The target is a phage tail assembly chaperone from Paracoccaceae.

Target sequence: MFNVVTIPKFTRTVKVQVPDGDSHVEQSFKANFQVLSDDKSEGLNWSDIDGIKAFLREAMISADELVDEKNEPVAFSDEIREGLLSLPYVRVALLKTYTLAQVQESVGN

Starting nanobody, numbered sequentially along its chain: QVQLQESGGGLVQPGGSLRLSCAASGTGFNLLVMGWYRQAPGKERELVASIYGVDRTKYAESVEGRFTISRDNVKNTLYLQMNSLKPEDTAMYYCRDFLWDSWGQGTQVTVSS

Predicted starting complex, target first:
Amino acid sequence: MFNVVTIPKFTRTVKVQVPDGDSHVEQSFKANFQVLSDDKSEGLNWSDIDGIKAFLREAMISADELVDEKNEPVAFSDEIREGLLSLPYVRVALLKTYTLAQVQESVGN
Amino acid sequence: QVQLQESGGGLVQPGGSLRLSCAASGTGFNLLVMGWYRQAPGKERELVASIYGVDRTKYAESVEGRFTISRDNVKNTLYLQMNSLKPEDTAMYYCRDFLWDSWGQGTQVTVSS
Repeated sequence: MFNVVTIPKFTRTVKVQVPDGDSHVEQSFKANFQVLSDDKSEGLNWSDIDGIKAFLREAMISADELVDEKNEPVAFSDEIREGLLSLPYVRVALLKTYTLAQVQESVGN
Repeated sequence: QVQLQESGGGLVQPGGSLRLSCAASGTGFNLLVMGWYRQAPGKERELVASIYGVDRTKYAESVEGRFTISRDNVKNTLYLQMNSLKPEDTAMYYCRDFLWDSWGQGTQVTVSS
């Protein structure tokens, strides 16, 4: 039995490779996603960064485990969403995490 | 932060085939939203093929059925398989990463008898 009305939601840890000197450090947060239909995905201009941001804006409902530069907790807001989406390394991590969640994995993972 | 380098271009007869490669380097690179462009002499650069999401692809009408875009995330390499080449496919071919807005230097493809 498959529910055709409910929009599936899922939570994933997003692992971000943040630039640091001549290397990178991994930071992470939890993103709460909703599944977007193929019609919505195909209707976006993937050759334009604003199209990619629009996809991520709709797919990521909220996020948790965010901190500021003083390591103090930060609540998710529209301002924080846009700040996260403005960073290339965050967009890469978000899109990677979302895309991998759509692919079935073999039994035993 | 992402560097792209194309290879595999050359001179080929009409009807022939070539496979272009685009090697990517840099931290955090995963070939998530990629494309191939071409620019013939005297023409504007045009999008030839793109790949995004979970293996979603789009092609320019002029190359559909003849060209295939693919990627290998283990090798961090984007490919363009070009079959049934025509003289009008002669151009400089560029790869682009749309997330980083990065371009390669290009590789020349010349289709001539």

Every structure and effect described here comes from a prediction model's assessment of the interface, not from measurement.

## Mutant 1: G28K

G28K puts a long, positive side chain in place of a CDR1 glycine. The starting design, our current lead, has no reliable placement on the target, so Gly28 has no known partners. Predicted binding is essentially unchanged. The mutant's placement is just as uncertain, and it is set aside.

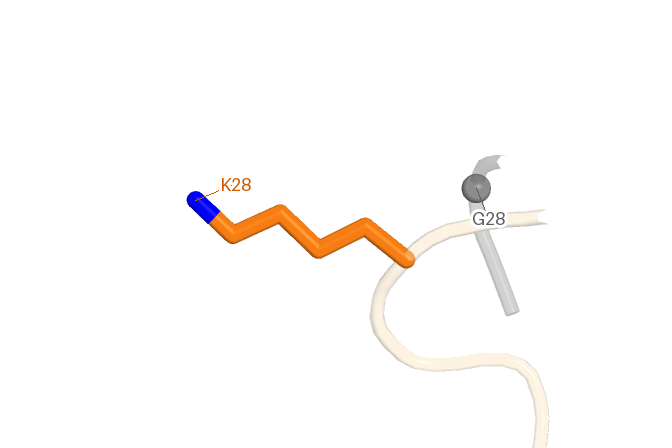
G28K with the old binder overlaid on the new pose: the old side chain is gray and the new one orange, while target residues, blue in close-ups, are too distant to appear. Dashes in these pictures mark polar contacts in a single prediction; the text counts only contacts that most of the models share.

## Mutant 2: R96K

R96K exchanges one positive residue for another in CDR3, where Arg96 likewise has no assignable contacts. The swap is predicted to be tolerated, without benefit. Lys96 of the binder finds no consistent partner, and arginine stays.

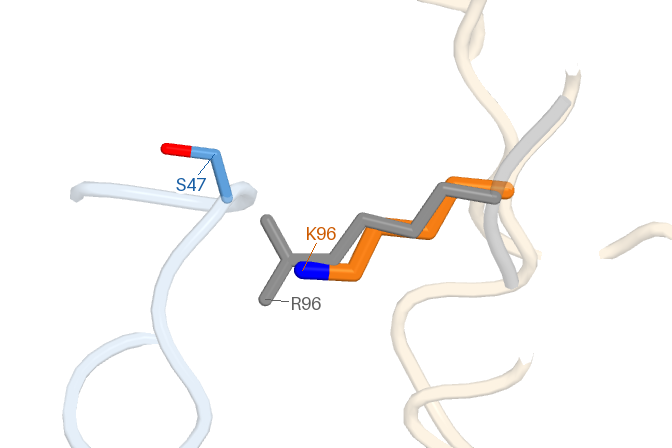
R96K, shown with target Ser47.

## Mutant 3: L99W

L99W enlarges Leu99 in CDR3, whose contacts are also undefined so far. The mutant is less likely to bind, by the model. It still has no dependable pose, so contacts cannot explain the loss. Leucine is retained.

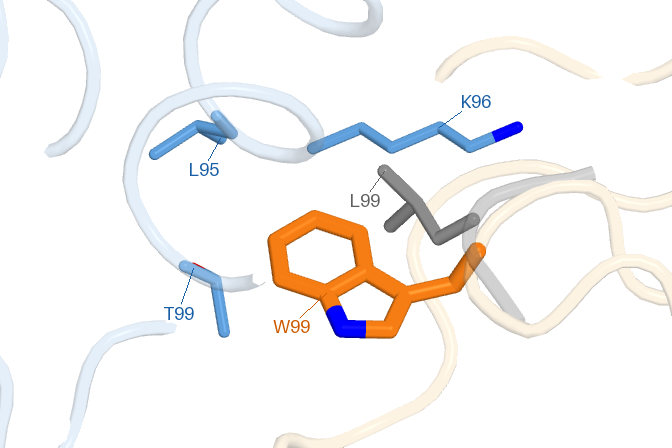
L99W with the old binder overlaid on the new pose, beside target Leu95, Lys96 and Thr99.

## Mutant 4: F98T

F98T replaces the aromatic Phe98 of CDR3, again without known partners, with a small, β-branched residue. The result is a large predicted gain, and this mutant becomes the current lead. Thr98 rests against target Ser47 and Ile52. A plausible inference is that the phenyl ring is too bulky here, whereas a compact side chain lets the loop settle onto the target.

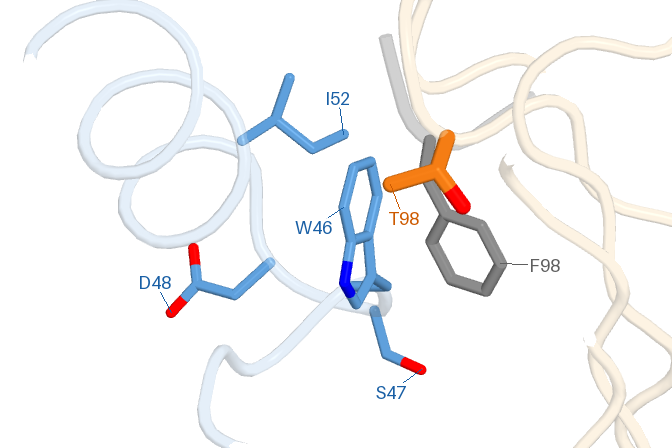
F98T, with target Trp46, Ser47, Asp48 and Ile52.

## Mutant 5: F29V

F29V shrinks Phe29, a CDR1 residue with no persistent target contact. This is expected to enhance affinity, and the mutation is carried forward.

Val29 makes no lasting contact either, but other binder residues shift. Asn30 moves from target Lys96 to Val92, and Tyr52 loses a hydrogen bond to target Glu42. The benefit is probably indirect, perhaps through the shape of CDR1.

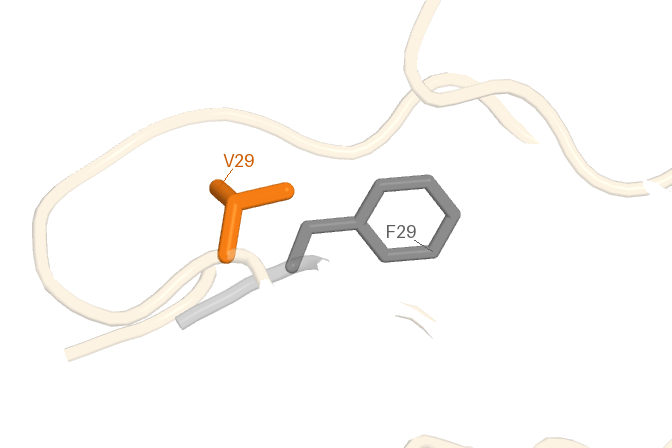
F29V, with no target residue near enough to draw.

## Mutant 6: G53L/R56K

G53L/R56K alters two CDR2 positions. Gly53 only grazes target Thr99, while Arg56 lies against target Asp38 and forms salt bridges with both Asp38 and Glu42. The double mutant is predicted to bind better and takes over as the current lead.

Leu53 now packs against target Trp46 and Phe55, and Lys56 keeps only the Asp38 salt bridge. Burying leucine against two aromatic rings is an attractive explanation, but neither mutation is tested alone, so the gain belongs to the pair.

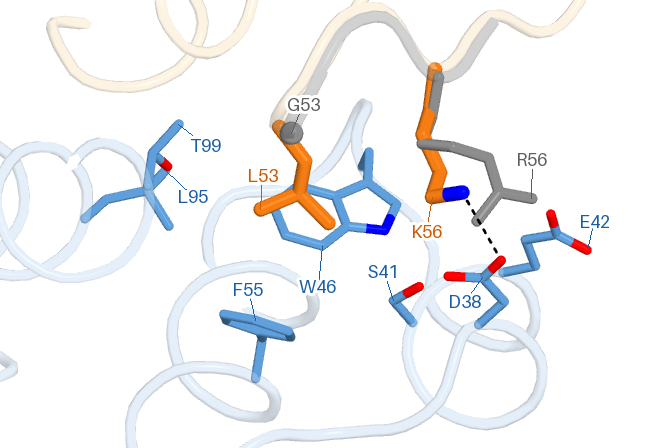
G53L/R56K, with target Asp38, Ser41, Glu42, Trp46, Phe55, Leu95 and Thr99.

## Mutant 7: W100F

W100F reduces the ring system of Trp100 in CDR3, which covers target Pro88, Tyr89 and Val92. The model returns a predicted loss. Phe100 still reaches Pro88 and Val92 but misses Tyr89. That lost contact may contribute, though one substitution cannot show it to be essential. The current lead keeps tryptophan.

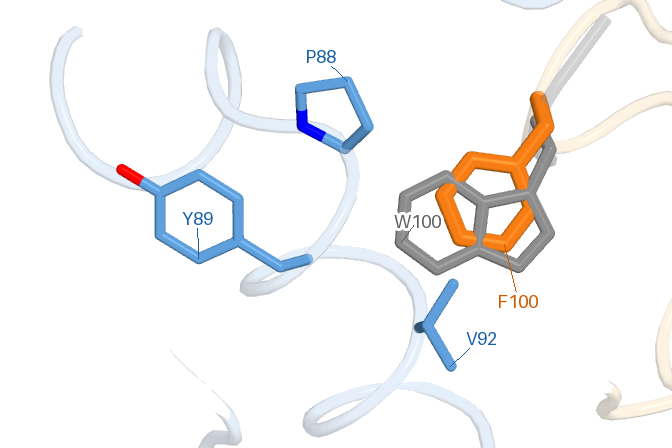
W100F, beside target Pro88, Tyr89 and Val92.

## Mutant 8: L53V

L53V shortens the CDR2 side chain that meets target Trp46 and Phe55. This is expected to reduce affinity. Val53 touches Trp46 alone, and a regained salt bridge from binder Lys56 to target Glu42 does not compensate. Leucine stays, its advantage apparently being the reach to span both rings.

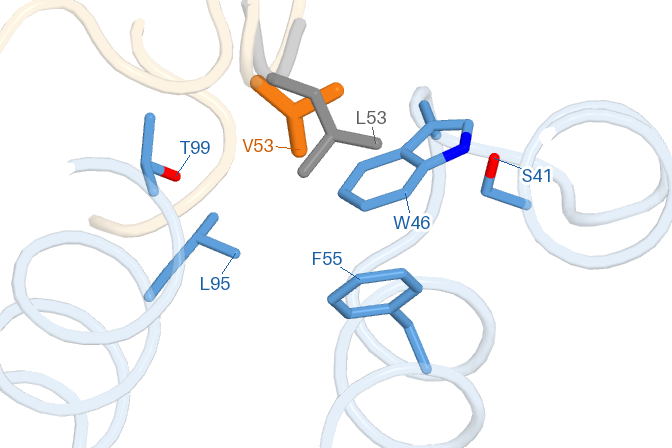
L53V, with target Ser41, Trp46, Phe55, Leu95 and Thr99.

## Mutant 9: R96Q/L99R

R96Q/L99R moves a positive charge along CDR3. In the current lead, Arg96 hydrogen-bonds to the backbone of target Ser47, and Leu99 sits among target Ile52, Val92 and Leu95. The pair is predicted to be severely damaging and is dropped.

Gln96 only brushes Ser47, and Arg99 retains just Leu95. Binder Asn30 and Trp100 lose target Val92 and Tyr89, respectively, while binder Leu32 gains target Thr99 and binder Thr98 gains target Asp48. Both the missing hydrogen bond and a charge on a nonpolar patch could be costly, and their shares cannot be separated.

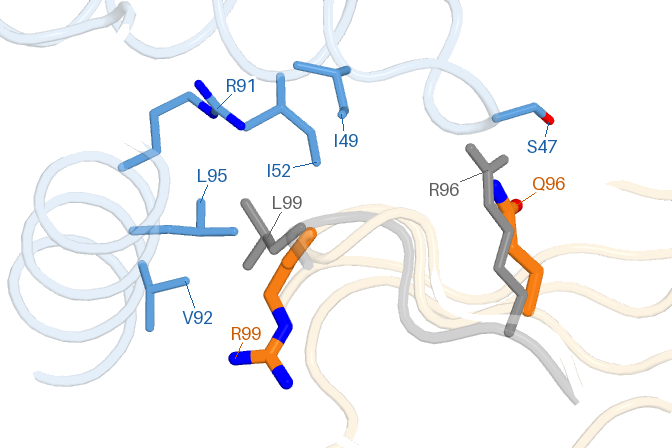
R96Q/L99R, with target Ser47, Ile49, Ile52, Arg91, Val92 and Leu95.

## Mutant 10: Y52M

Y52M substitutes a flexible chain for the CDR2 ring of Tyr52, which lies against target Trp46. The mutant is far less likely to bind, by the model, so tyrosine remains.

Met52 still touches Trp46, and binder Leu32 and Leu53 even add contacts with target Thr99 and Leu95, respectively. The list of partners therefore does not explain the loss. Possibly a flat, rigid ring fits the tryptophan in a way methionine cannot.

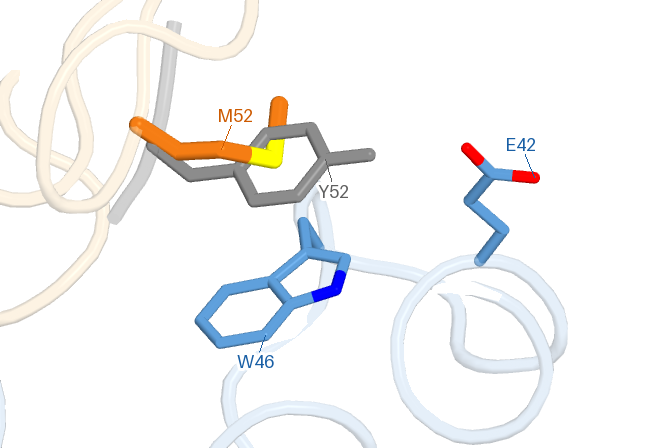
Y52M, beside target Glu42 and Trp46.

## Mutant 11: T98V

T98V swaps a hydroxyl for a methyl group on the CDR3 residue touching target Ser47 and Ile52. The change is predicted to be neutral, and the current lead stands. Val98 keeps both partners, and binder Lys58 gains packing against target Glu42. Taken with F98T, this suggests that compact shape matters here more than the hydroxyl.

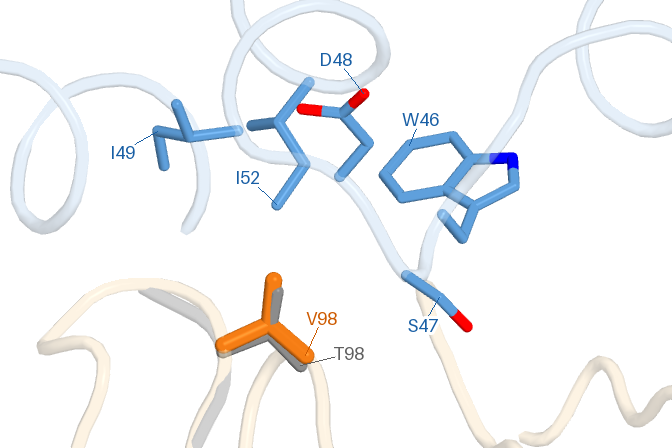
T98V, with target Trp46, Ser47, Asp48, Ile49 and Ile52.

## Mutant 12: L32V

L32V trims Leu32 in CDR1, which lies across target Leu95 and Lys96. The mutant is predicted to bind worse and is not kept. Val32 has the same partners, so the cause is not evident from contacts, although a shorter chain may fill the space less snugly.

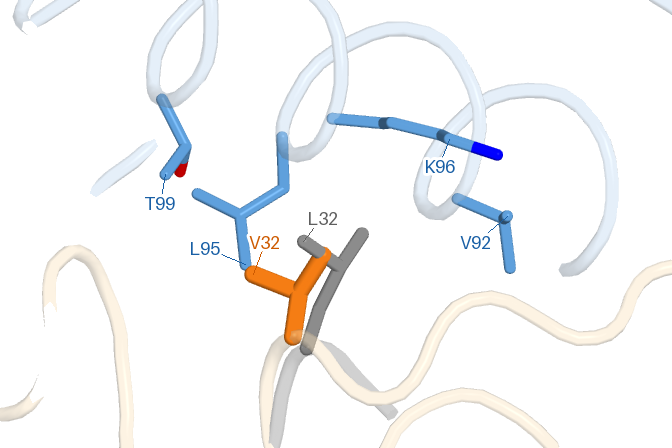
L32V, with target Val92, Leu95, Lys96 and Thr99.

## Mutant 13: L32Q

L32Q places a polar amide at the same site against target Leu95 and Lys96. A predicted loss follows, and leucine stays. Gln32 touches only Lys96, while binder Asn30 loses target Val92 and binder Trp100 loses target Tyr89. The amide is presumably a poor match for the nonpolar Leu95.

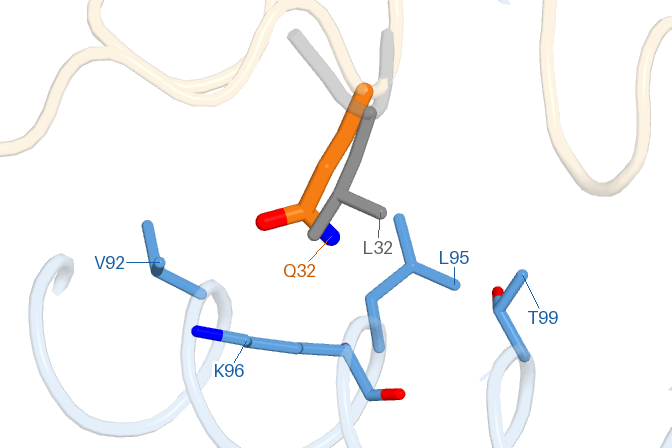
L32Q, with target Val92, Leu95, Lys96 and Thr99.

## Mutant 14: T27N/W100L

T27N/W100L changes Thr27 in CDR1, which touches target His24, and Trp100 in CDR3, which covers target Pro88, Tyr89 and Val92. Together they are predicted to be tolerated, with no gain, and neither is adopted.

Asn27 keeps His24, but Leu100 holds only Val92. Binder Leu32 gains target Val92, and binder Lys58 loses its hydrogen bond to the backbone of target Glu42. Leucine gives up more partners than phenylalanine did at position 100, so coverage alone cannot explain both outcomes. Repacking or the accompanying T27N may compensate.

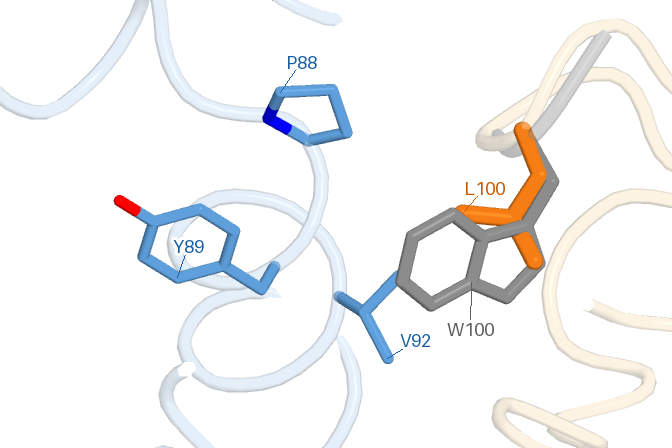
W100L, beside target Pro88, Tyr89 and Val92.

## Mutant 15: L32F

L32F brings an aromatic ring to the CDR1 position where leucine meets target Leu95 and Lys96. It is expected to reduce affinity and is discarded. Phe32 keeps both partners, but binder Asn30 loses target Val92. Since smaller, polar and larger replacements all fare worse, the site seems to select for leucine's shape as well as its hydrophobicity.

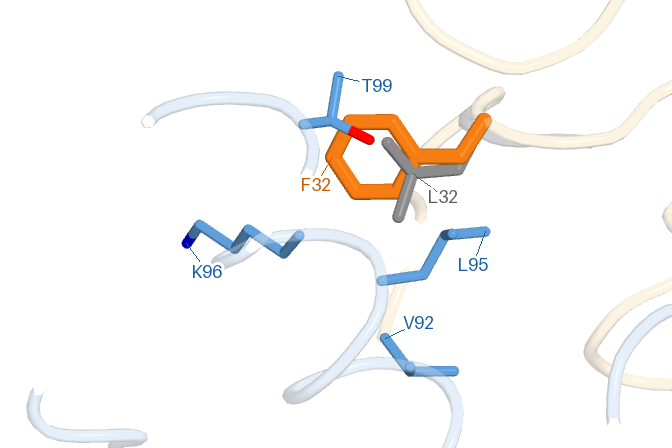
L32F, with target Val92, Leu95, Lys96 and Thr99.

## Mutant 16: V33L

V33L adds one carbon to Val33 in CDR1, which packs against target Trp46 and Ile52. The outcome is a large predicted loss, so valine is kept.

Leu33 reaches target Leu95 as well. However, binder Asn30 loses target Val92, and binder Lys58 loses its hydrogen bond to the Glu42 backbone of the target. The extra bulk probably crowds a tight site and displaces the surrounding loops. An added contact need not mean a better fit.

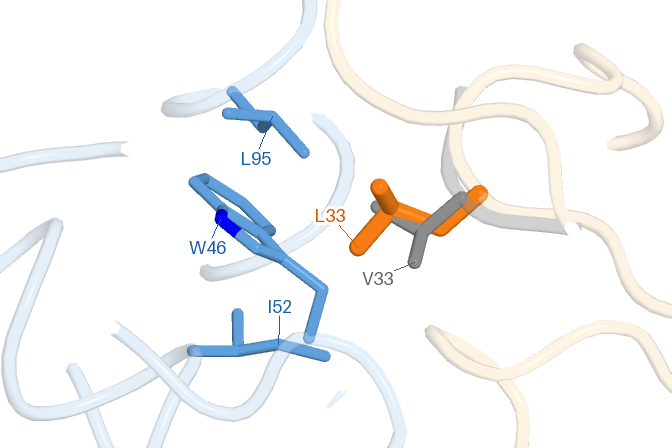
V33L, with target Trp46, Ile52 and Leu95.

## What the predictions favor

The best design overall is mutant 6, carrying F29V/G53L/R56K/F98T. It is predicted to bind far better than the start, and its interface is modelled with confidence.

Final sequence: QVQLQESGGGLVQPGGSLRLSCAASGTGVNLLVMGWYRQAPGKERELVASIYLVDKTKYAESVEGRFTISRDNVKNTLYLQMNSLKPEDTAMYYCRDTLWDSWGQGTQVTVSS

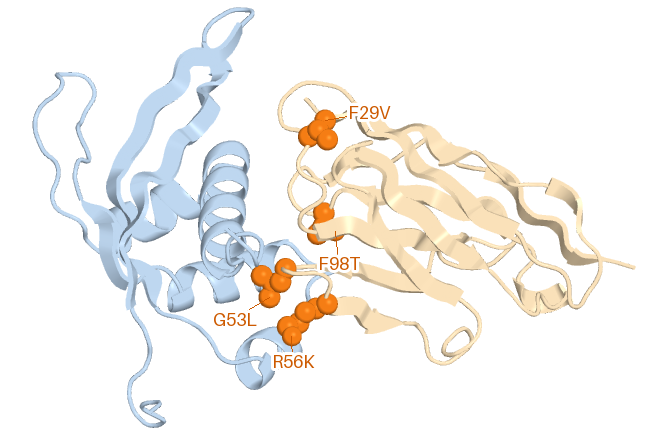
The whole final complex, with the target pale blue, the binder pale orange and side chains that differ from the start as orange spheres.

The predictions favor closely fitted, mostly nonpolar side chains over two adjoining target patches. Around target Trp46, Ile52 and Phe55, the binder does best with aromatic Tyr52, the reach of Leu53, compact Val33, and a small threonine or valine at 98. Along target Pro88 to Lys96, it uses Leu32, Leu99 and Trp100, although leucine at 100 is tolerated alongside T27N. Away from direct contact, valine is preferred to phenylalanine at binder position 29.

Polar contacts complete the modelled interface. Binder Lys56 pairs with target Asp38, while binder Lys58 and Arg96 hydrogen-bond to the backbones of target Glu42 and Ser47. Their individual contributions are not established.

On the binder, the predictions argue against extra bulk at 32, 33, 98 and, less certainly, 99. They also disfavor shortening 32 or 53, glutamine at 32, methionine at 52, phenylalanine at 100, and the R96Q/L99R combination. Above all, this target appears to reward side chains of the right size and shape more than additional contacts.